Amino acid replacements in a minibinder against an HMA domain-containing protein

The target was an HMA domain-containing protein.

Target sequence: MKKRILIEGMSCNHCVNHVKEALSELNGVSNVEVNLAAKYAVIETKDDIKDEDIRFVIDDAGYEVTEIQEV

Starting binder sequence: SKADIDRVAASIHDDIADVADRNGLKSLDIARPLNHFVKDGPGKYEDFMNKLDEVERLTGDPLIEEIKRKARELLELIRRQ

Predicted starting complex, target first:
Amino acid sequence: MKKRILIEGMSCNHCVNHVKEALSELNGVSNVEVNLAAKYAVIETKDDIKDEDIRFVIDDAGYEVTEIQEV
Amino acid sequence: SKADIDRVAASIHDDIADVADRNGLKSLDIARPLNHFVKDGPGKYEDFMNKLDEVERLTGDPLIEEIKRKARELLELIRRQ
């Protein structure tokens, strides 16, 4: 299962690494890809991960989720 | 300006990455309060400075003083927005 997460606040390459670190803390996430220019991350999951858990780790890292899409 | 804020913040992120790498720390653990400071404004400045003091005590890394100087510059830029 893949989800695309639209994120505001990623202004540099270090922000990419921070988002990767934050999303990797979620239980069941197996792969994280971040696209800085298009302002999104894609996660691969084995388990159903609640949108609220995704929003929490991104907000806690200091960024903002604007949309979560099933892909 | 927003561009000046982004430029100084990126420079601080570079220095944080160097400190984290040299000292075996996670960059996000140091950067998290910076990210909130940039996002939420001057009320978060002290949280960032407190984190920098903590990292300075743990590591003795002299780059922390330069980061503090940049954080003061960033505060001035944010207040002018």
């Amino acid at each position: 299962m893949k989800k695309r997460i639209l994120i505001e606040g990623m202004s540099c390459n270090h922000c990419v690494n921070h988002v990767k670190e934050a999303l990797s803390e979620l239980n069941g996430v197996s792969n994280v890809e971040v696209n800085l220019a298009a302002k999104y991350a894609v996660i691969e999951t084995k388990d159903d991960i609640k949108d609220e858990d995704i929003r929490f780790v991104i907000d806690d890292a200091g960024y903002e989720v604007t949309e979560i899409q099933e892909v | 300006s927003k561009a000046d804020i982004d430029r100084v913040a990126a420079s601080i992120h570079d220095d944080i990455a160097d400190v984290a790498d040299r000292n075996g720390l996670k960059s996000l653990d140091i950067a998290r309060p910076l990210n909130h400071f940039v996002k939420d404004g001057p009320g978060k400045y002290e949280d960032f400075m407190n984190k920098l003091d903590e990292v300075e005590r743990l590591t003795g890394d002299p780059l922390i003083e330069e980061i503090k100087r940049k954080a003061r510059e960033l505060l001035e830029l944010i207040r002018r927005q």

Nothing was measured in the laboratory: all structures and all effects on binding were computed.

1. Asp14, in the binder's first helix, hydrogen-bonded to target His14 and was changed to Asn. Predicted binding was essentially unchanged, and the starting sequence remained the working design. Asn14 made the same hydrogen bond, which suggested that this contact did not need a negative charge.

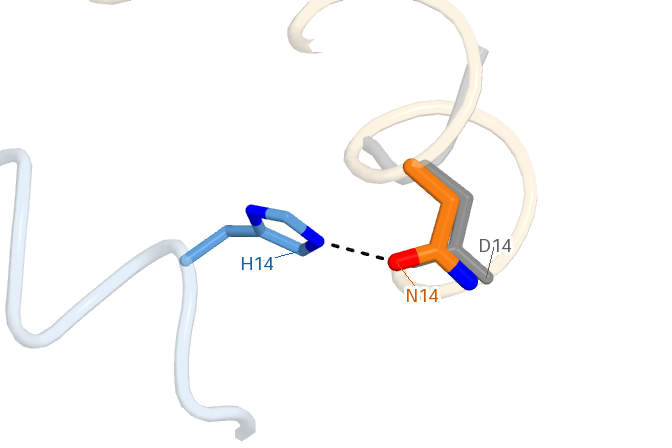
Asp14 to Asn beside target His14, with the old side chain in gray, the new one in orange and the target in blue. In every panel, a dashed line is a polar contact in that particular model; the text follows the consensus of the predictions, so the two can differ.

2. Lys39, in the binder's second helix, only grazed target Gly62 and Tyr63 and was changed to Asp. The mutant ranked far lower and was set aside. It could not be placed reliably on the target. A carboxylate may have been unwelcome near the acidic target residues Asp59 and Asp60.

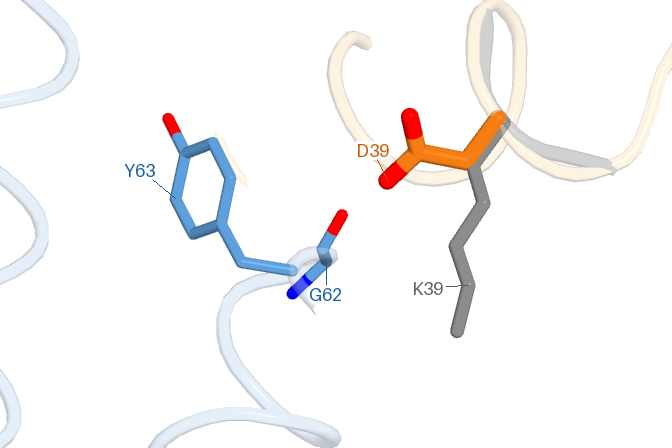
Lys39 to Asp, overlaid on the earlier design's pose, with target Gly62 and Tyr63.

3. Binder Lys39, with its marginal contact to target Gly62 and Tyr63, was next changed to Arg. The modelled interface improved, and this mutant became the working design. Arg39 formed a salt bridge with target Asp59, hydrogen-bonded to the backbone of target Asp59 and Tyr63, and lay against target Gly62. Binder Asn35 also gained a hydrogen bond to target His18, and binder His36 settled against target Asp60. Since Lys is also positive, the advantage probably came from arginine's reach and its several hydrogen-bond donors.

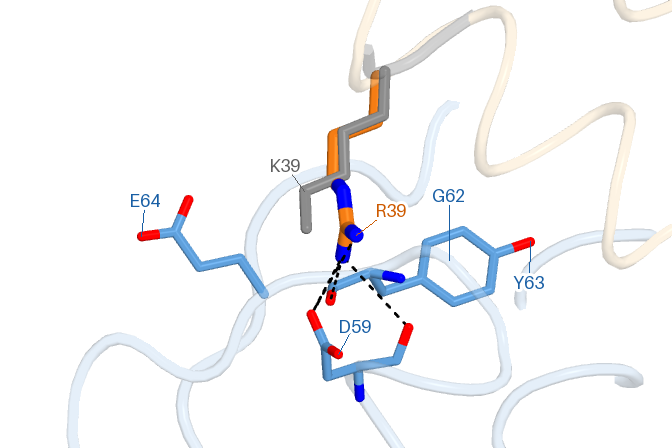
Lys39 to Arg, with target Asp59, Gly62, Tyr63 and Glu64.

4. Glu46 to Gln altered a site in the binder's third helix that had no lasting contact with the target. The mutant ranked about level with the working design and was not kept. Gln46 likewise made no stable contact. Binder His36 and Arg39 lost hydrogen bonds to the backbone of target Asp59, apparently at little cost.

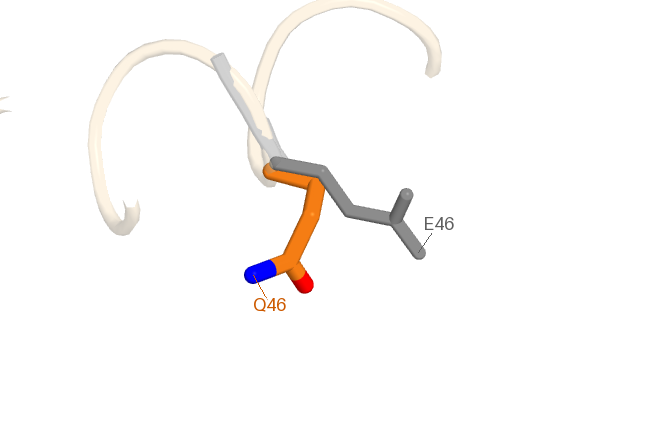
Glu46 to Gln, with no target residue near enough to be shown.

5. Asn35 to Val and Arg39 to Glu were made together in the binder's second helix. Asn35 had hydrogen-bonded to target His18, Tyr63 and the Ala61 backbone, while Arg39 had paired with target Asp59. Predicted binding was greatly reduced, and neither replacement was retained. No dependable binding arrangement emerged. The Val side chain cannot form hydrogen bonds, and Glu could repel target Asp59, so either or both may have been responsible.

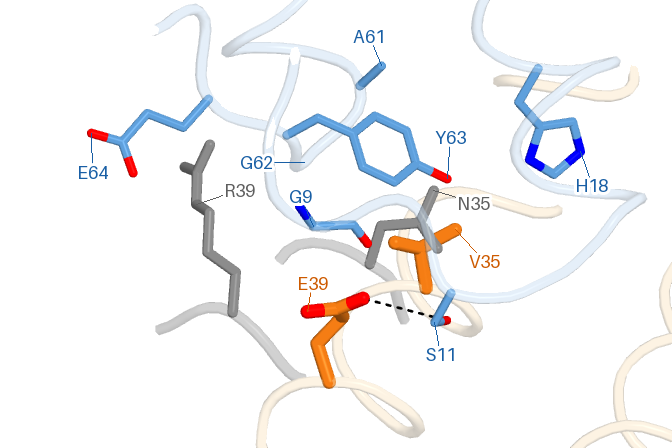
Asn35 to Val and Arg39 to Glu, with target residues including His18, Ala61, Gly62 and Tyr63.

6. Arg39 to Ser shortened the binder side chain that reached target Asp59, Gly62 and Tyr63. This mutant ranked far worse, so Arg stayed. Ser39 merely brushed target Gly62. Binder Asn35 lost its bond to target His18, and binder His36 lost contacts with target Asp59 and Asp60. Serine was probably too short to span the gap, and it offered no charge for a salt bridge.

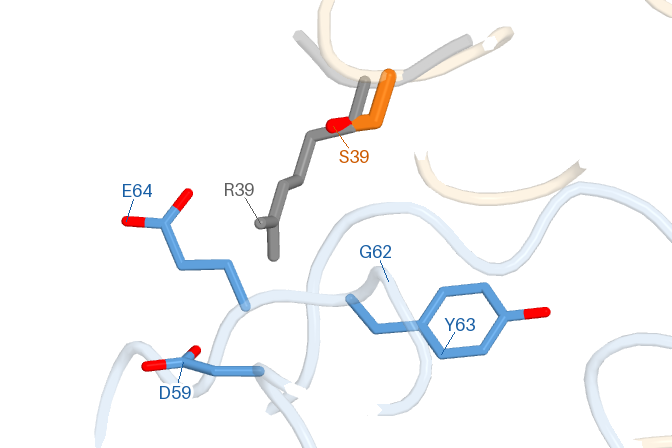
Arg39 to Ser, with target Asp59, Gly62, Tyr63 and Glu64.

7. Arg32, in the binder's second helix, was changed to Asn. It had rested against target Asp60 and Ala61, holding the former through a salt bridge and a backbone hydrogen bond. The modelled interface deteriorated sharply, and the replacement was dropped. Asn32 kept only the backbone bond. Binder Leu28 came away from target Glu21 and Ala22, although binder Asp6 gained contact with target Ser11. Arginine's charge and long packing surface therefore seemed important here.

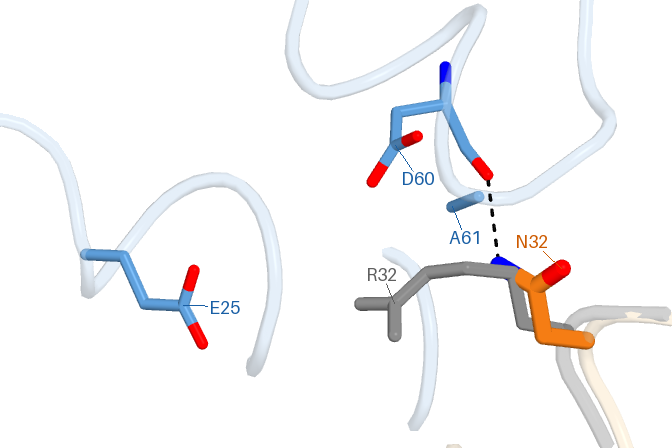
Arg32 to Asn, with target Glu25, Asp60 and Ala61.

8. Arg39 to Trp put a large aromatic group where the binder had bonded to target Asp59 and Tyr63. The mutant ranked much lower and was discarded. Its position on the target was uncertain. The rigid, neutral indole presumably could not reproduce arginine's salt bridge and backbone bonds.

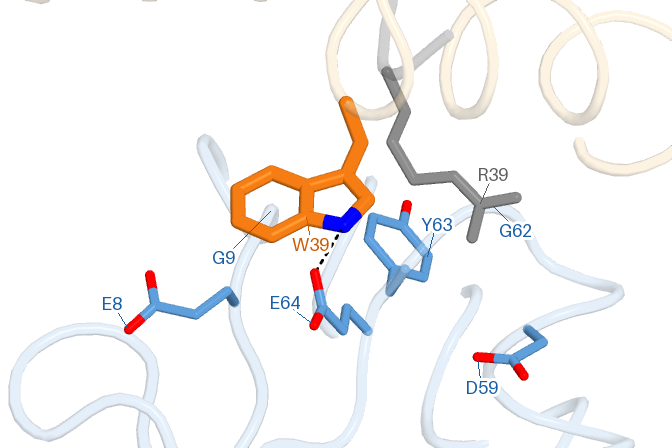
Arg39 to Trp, with target Glu8, Gly9, Asp59, Gly62, Tyr63 and Glu64.

9. Asp6 to Leu, in the binder's first helix, was combined with Ser27 to Tyr in the second. Asp6 had scarcely reached target Ser11, whereas Ser27 had hydrogen-bonded to target His18. Predicted binding was strongly reduced, leaving the working design as it was. No convincing complex was obtained. Tyr may have crowded target His18, but its effect could not be separated from that of Leu6.

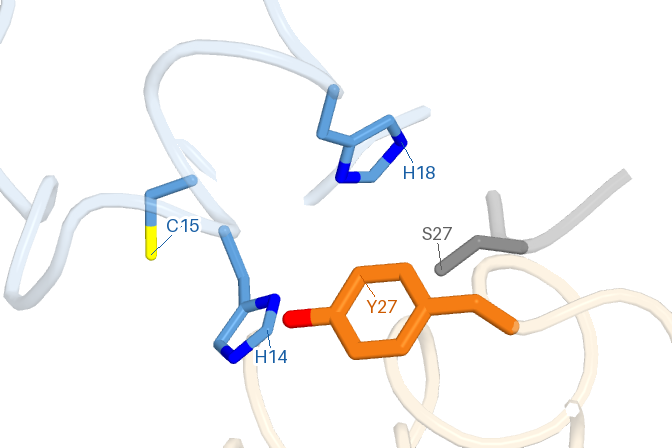
Ser27 to Tyr, with target His14, Cys15 and His18.

10. Arg39 to Asn placed a neutral amide at the binder site that engaged target Asp59, Gly62 and Tyr63. The mutant ranked lower and was not adopted. Asn39 hydrogen-bonded to the backbone of target Gly9 and Gly62 and lay against Gly9, but the salt bridge was gone, and binder His36 lost contacts with target Asp59 and Asp60. The alternative backbone bonds may explain why Asn cost less than Ser.

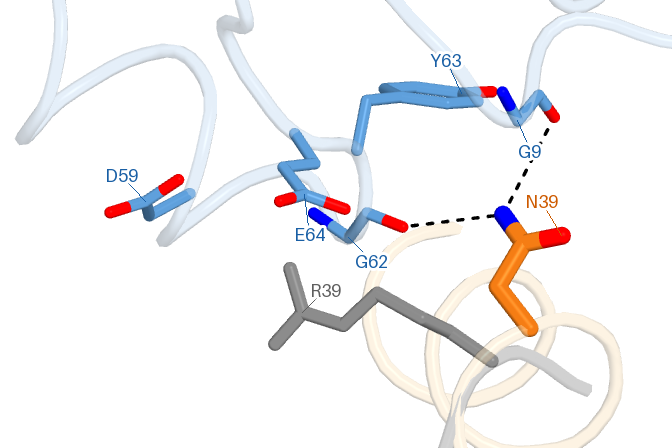
Arg39 to Asn, with target Gly9, Asp59, Gly62, Tyr63 and Glu64.

11. Binder Arg39, the salt-bridge partner of target Asp59, was then changed to Tyr. The mutant ranked far worse, and Arg was again retained. As with Trp, the binder had no reliable placement. Aromatic bulk, even with a hydroxyl group, appeared to be a poor substitute for a flexible, positively charged hydrogen-bond donor.

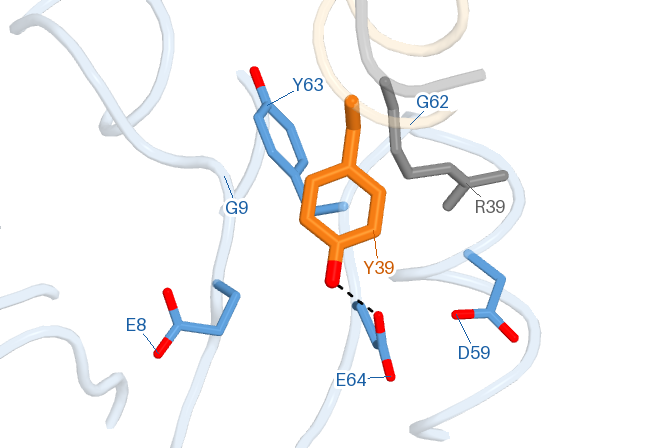
Arg39 to Tyr, with target Glu8, Gly9, Asp59, Gly62, Tyr63 and Glu64.

12. Asp14 to Leu and Asn35 to Val made two polar binder sites hydrophobic. Asp14 had bonded to target His14, and Asn35 to target His18, Ala61 and Tyr63. A large reduction in predicted binding followed, and both replacements were abandoned. The complex was too uncertain for contacts to be assigned. Val35 was shared with mutant 5, which cast suspicion on the loss of the Asn35 hydrogen bonds, although that replacement was never tested alone.

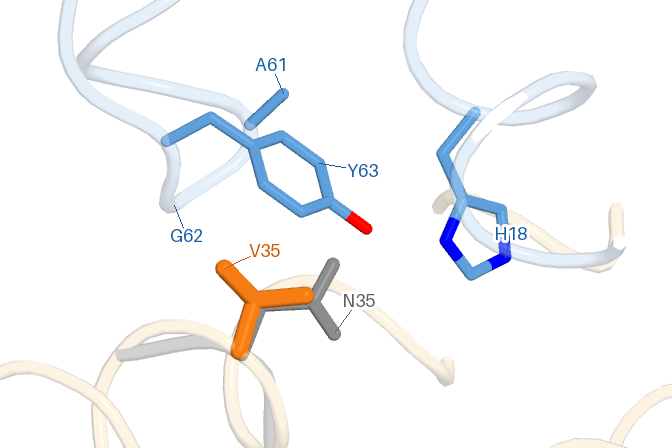
Asn35 to Val, overlaid on the earlier design's pose, with target His18, Ala61, Gly62 and Tyr63.

13. Asp14 to Ala was paired with Lys26 to Asp, in the loop before the binder's second helix. Asp14 had hydrogen-bonded to target His14, and Lys26 had lightly touched target Glu21. The mutant ranked higher, and both replacements entered the working design. Ala14 rested against target His14, while Asp26 sat near the like-charged target Glu21. Binder Asp6 gained contact with target Ser11, but binder His13 lost contact with target His18, and binder Leu28 with target Ala22 and Ala61. These contacts did not readily explain the gain. Alanine's preference for helices may have helped, but neither replacement could be credited alone.

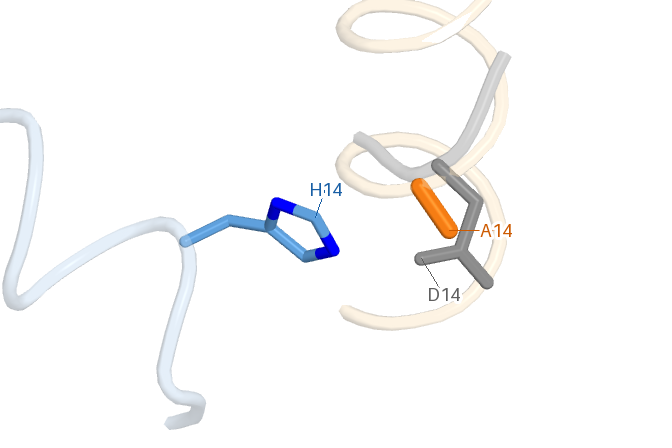
Asp14 to Ala, with target His14.

14. His36, in the binder's second helix, was changed to Phe. It had hydrogen-bonded to the backbone of target Asp60 and lain against target Gly62. The modelled interface deteriorated, so His was kept. Phe36 preserved the packing but not the bond. Among other shifts, binder Arg32 lost contact with target Ala61, and binder Arg39 lost its backbone bond to target Asp59. A ring alone seemed insufficient here, probably because it lacked histidine's polar nitrogens.

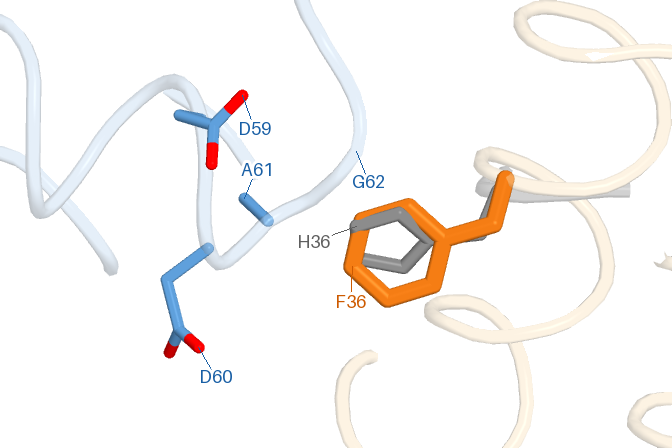
His36 to Phe, with target Asp59, Asp60, Ala61 and Gly62.

15. Asn35 to Asp altered a binder residue that hydrogen-bonded to target Tyr63 and the Ala61 backbone and fitted against target Gly62 and Tyr63. The mutant ranked far lower and was not carried forward. No trustworthy bound structure was found. Asp is nearly the same shape as Asn but is charged and cannot donate a side-chain hydrogen bond, so the amide itself was probably what suited this site.

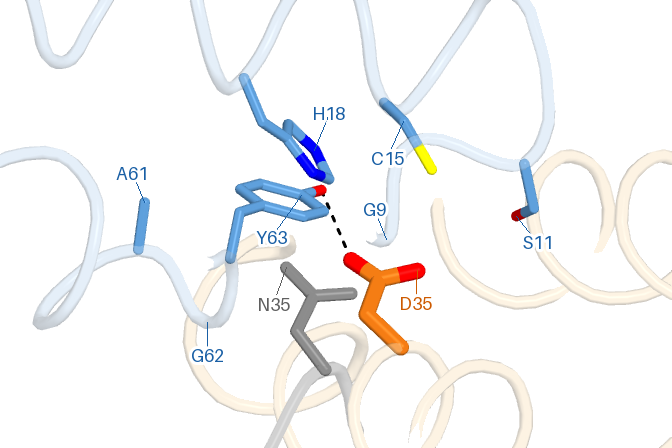
Asn35 to Asp, with target residues including His18, Ala61, Gly62 and Tyr63.

16. His13 to Leu, in the binder's first helix, was made together with His36 to Arg. His13 had lain against target Cys12 and His14, and His36 had contacted target Gly62 and the Asp60 backbone. Predicted binding was reduced, and the pair was set aside. Leu13 touched target His14 but no longer Cys12. Arg36 kept the backbone bond and added a salt bridge to target Asp60, but left target Gly62. Lost packing at either site may have outweighed the new charge pair.

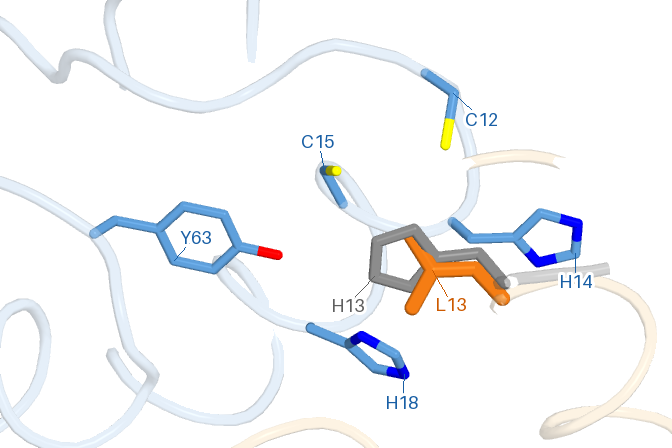
His13 to Leu, with target Cys12, His14, Cys15, His18 and Tyr63.

17. Ser27, near the start of the binder's second helix, hydrogen-bonded to target His18 and was changed to Asn. Predicted binding was improved, and the mutant became the working design. Asn27 kept the bond, and target His18 gained packing from binder His13 and Ala31 and a hydrogen bond from binder Asn35. Binder Arg32 lost contact with target Ala61. The longer amide may have let both helices close more snugly around target His18.

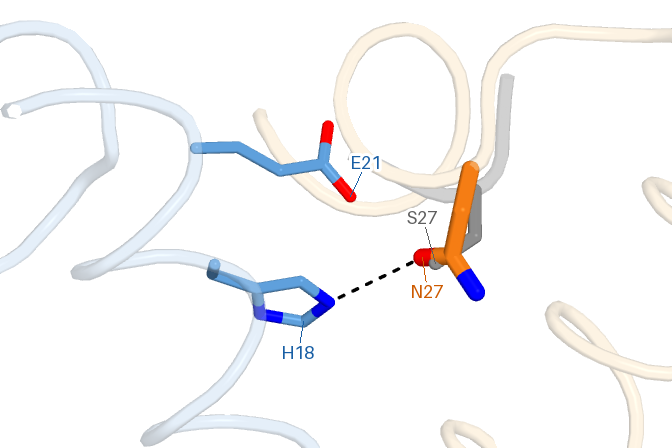
Ser27 to Asn, with target His18 and Glu21.

The best design overall was mutant 17, which carried Asp14 to Ala, Lys26 to Asp, Ser27 to Asn and Lys39 to Arg. It ranked far higher than the starting design, and its interface was predicted with confidence.

Final binder sequence: SKADIDRVAASIHADIADVADRNGLDNLDIARPLNHFVRDGPGKYEDFMNKLDEVERLTGDPLIEEIKRKARELLELIRRQ

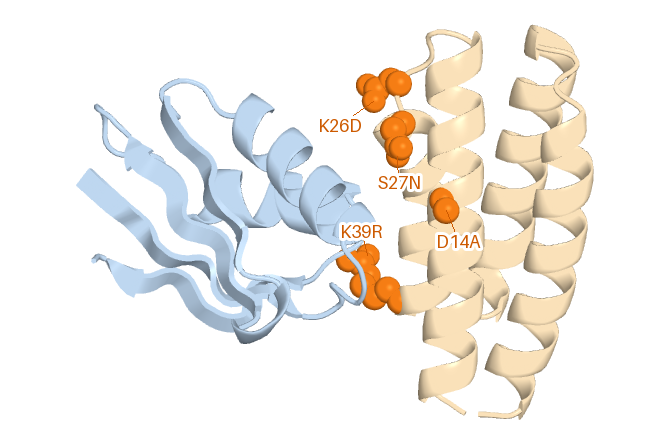
The whole final complex, with the target in pale blue, the binder in pale orange and the side chains that differ from the start as orange spheres.

Against this target, the predictions favored a largely polar second helix running along target Asp59 to Tyr63. They preferred Arg at binder positions 32 and 39, where it paired with target Asp60 and Asp59, respectively, and also bonded to the target backbone. Between these, they favored an amide at position 35 and a hydrogen-bonding ring, His, at 36. Around target His18, binder Asn27 was preferred to Ser, with packing supplied by binder His13, Leu28 and Ala31. Binder position 14 did not appear to need a charge or a hydrogen bond, although Ala14 was favored only as a pair with Asp26.

The predictions argued against short, acidic or aromatic residues at binder position 39, and against Asn at 32, Asp at 35 and Phe at 36. Leu6, Leu13, Leu14, Tyr27, Val35, Arg36 and Glu39 appeared only in lower-ranking double mutants of the binder, so the case against each individually was less certain.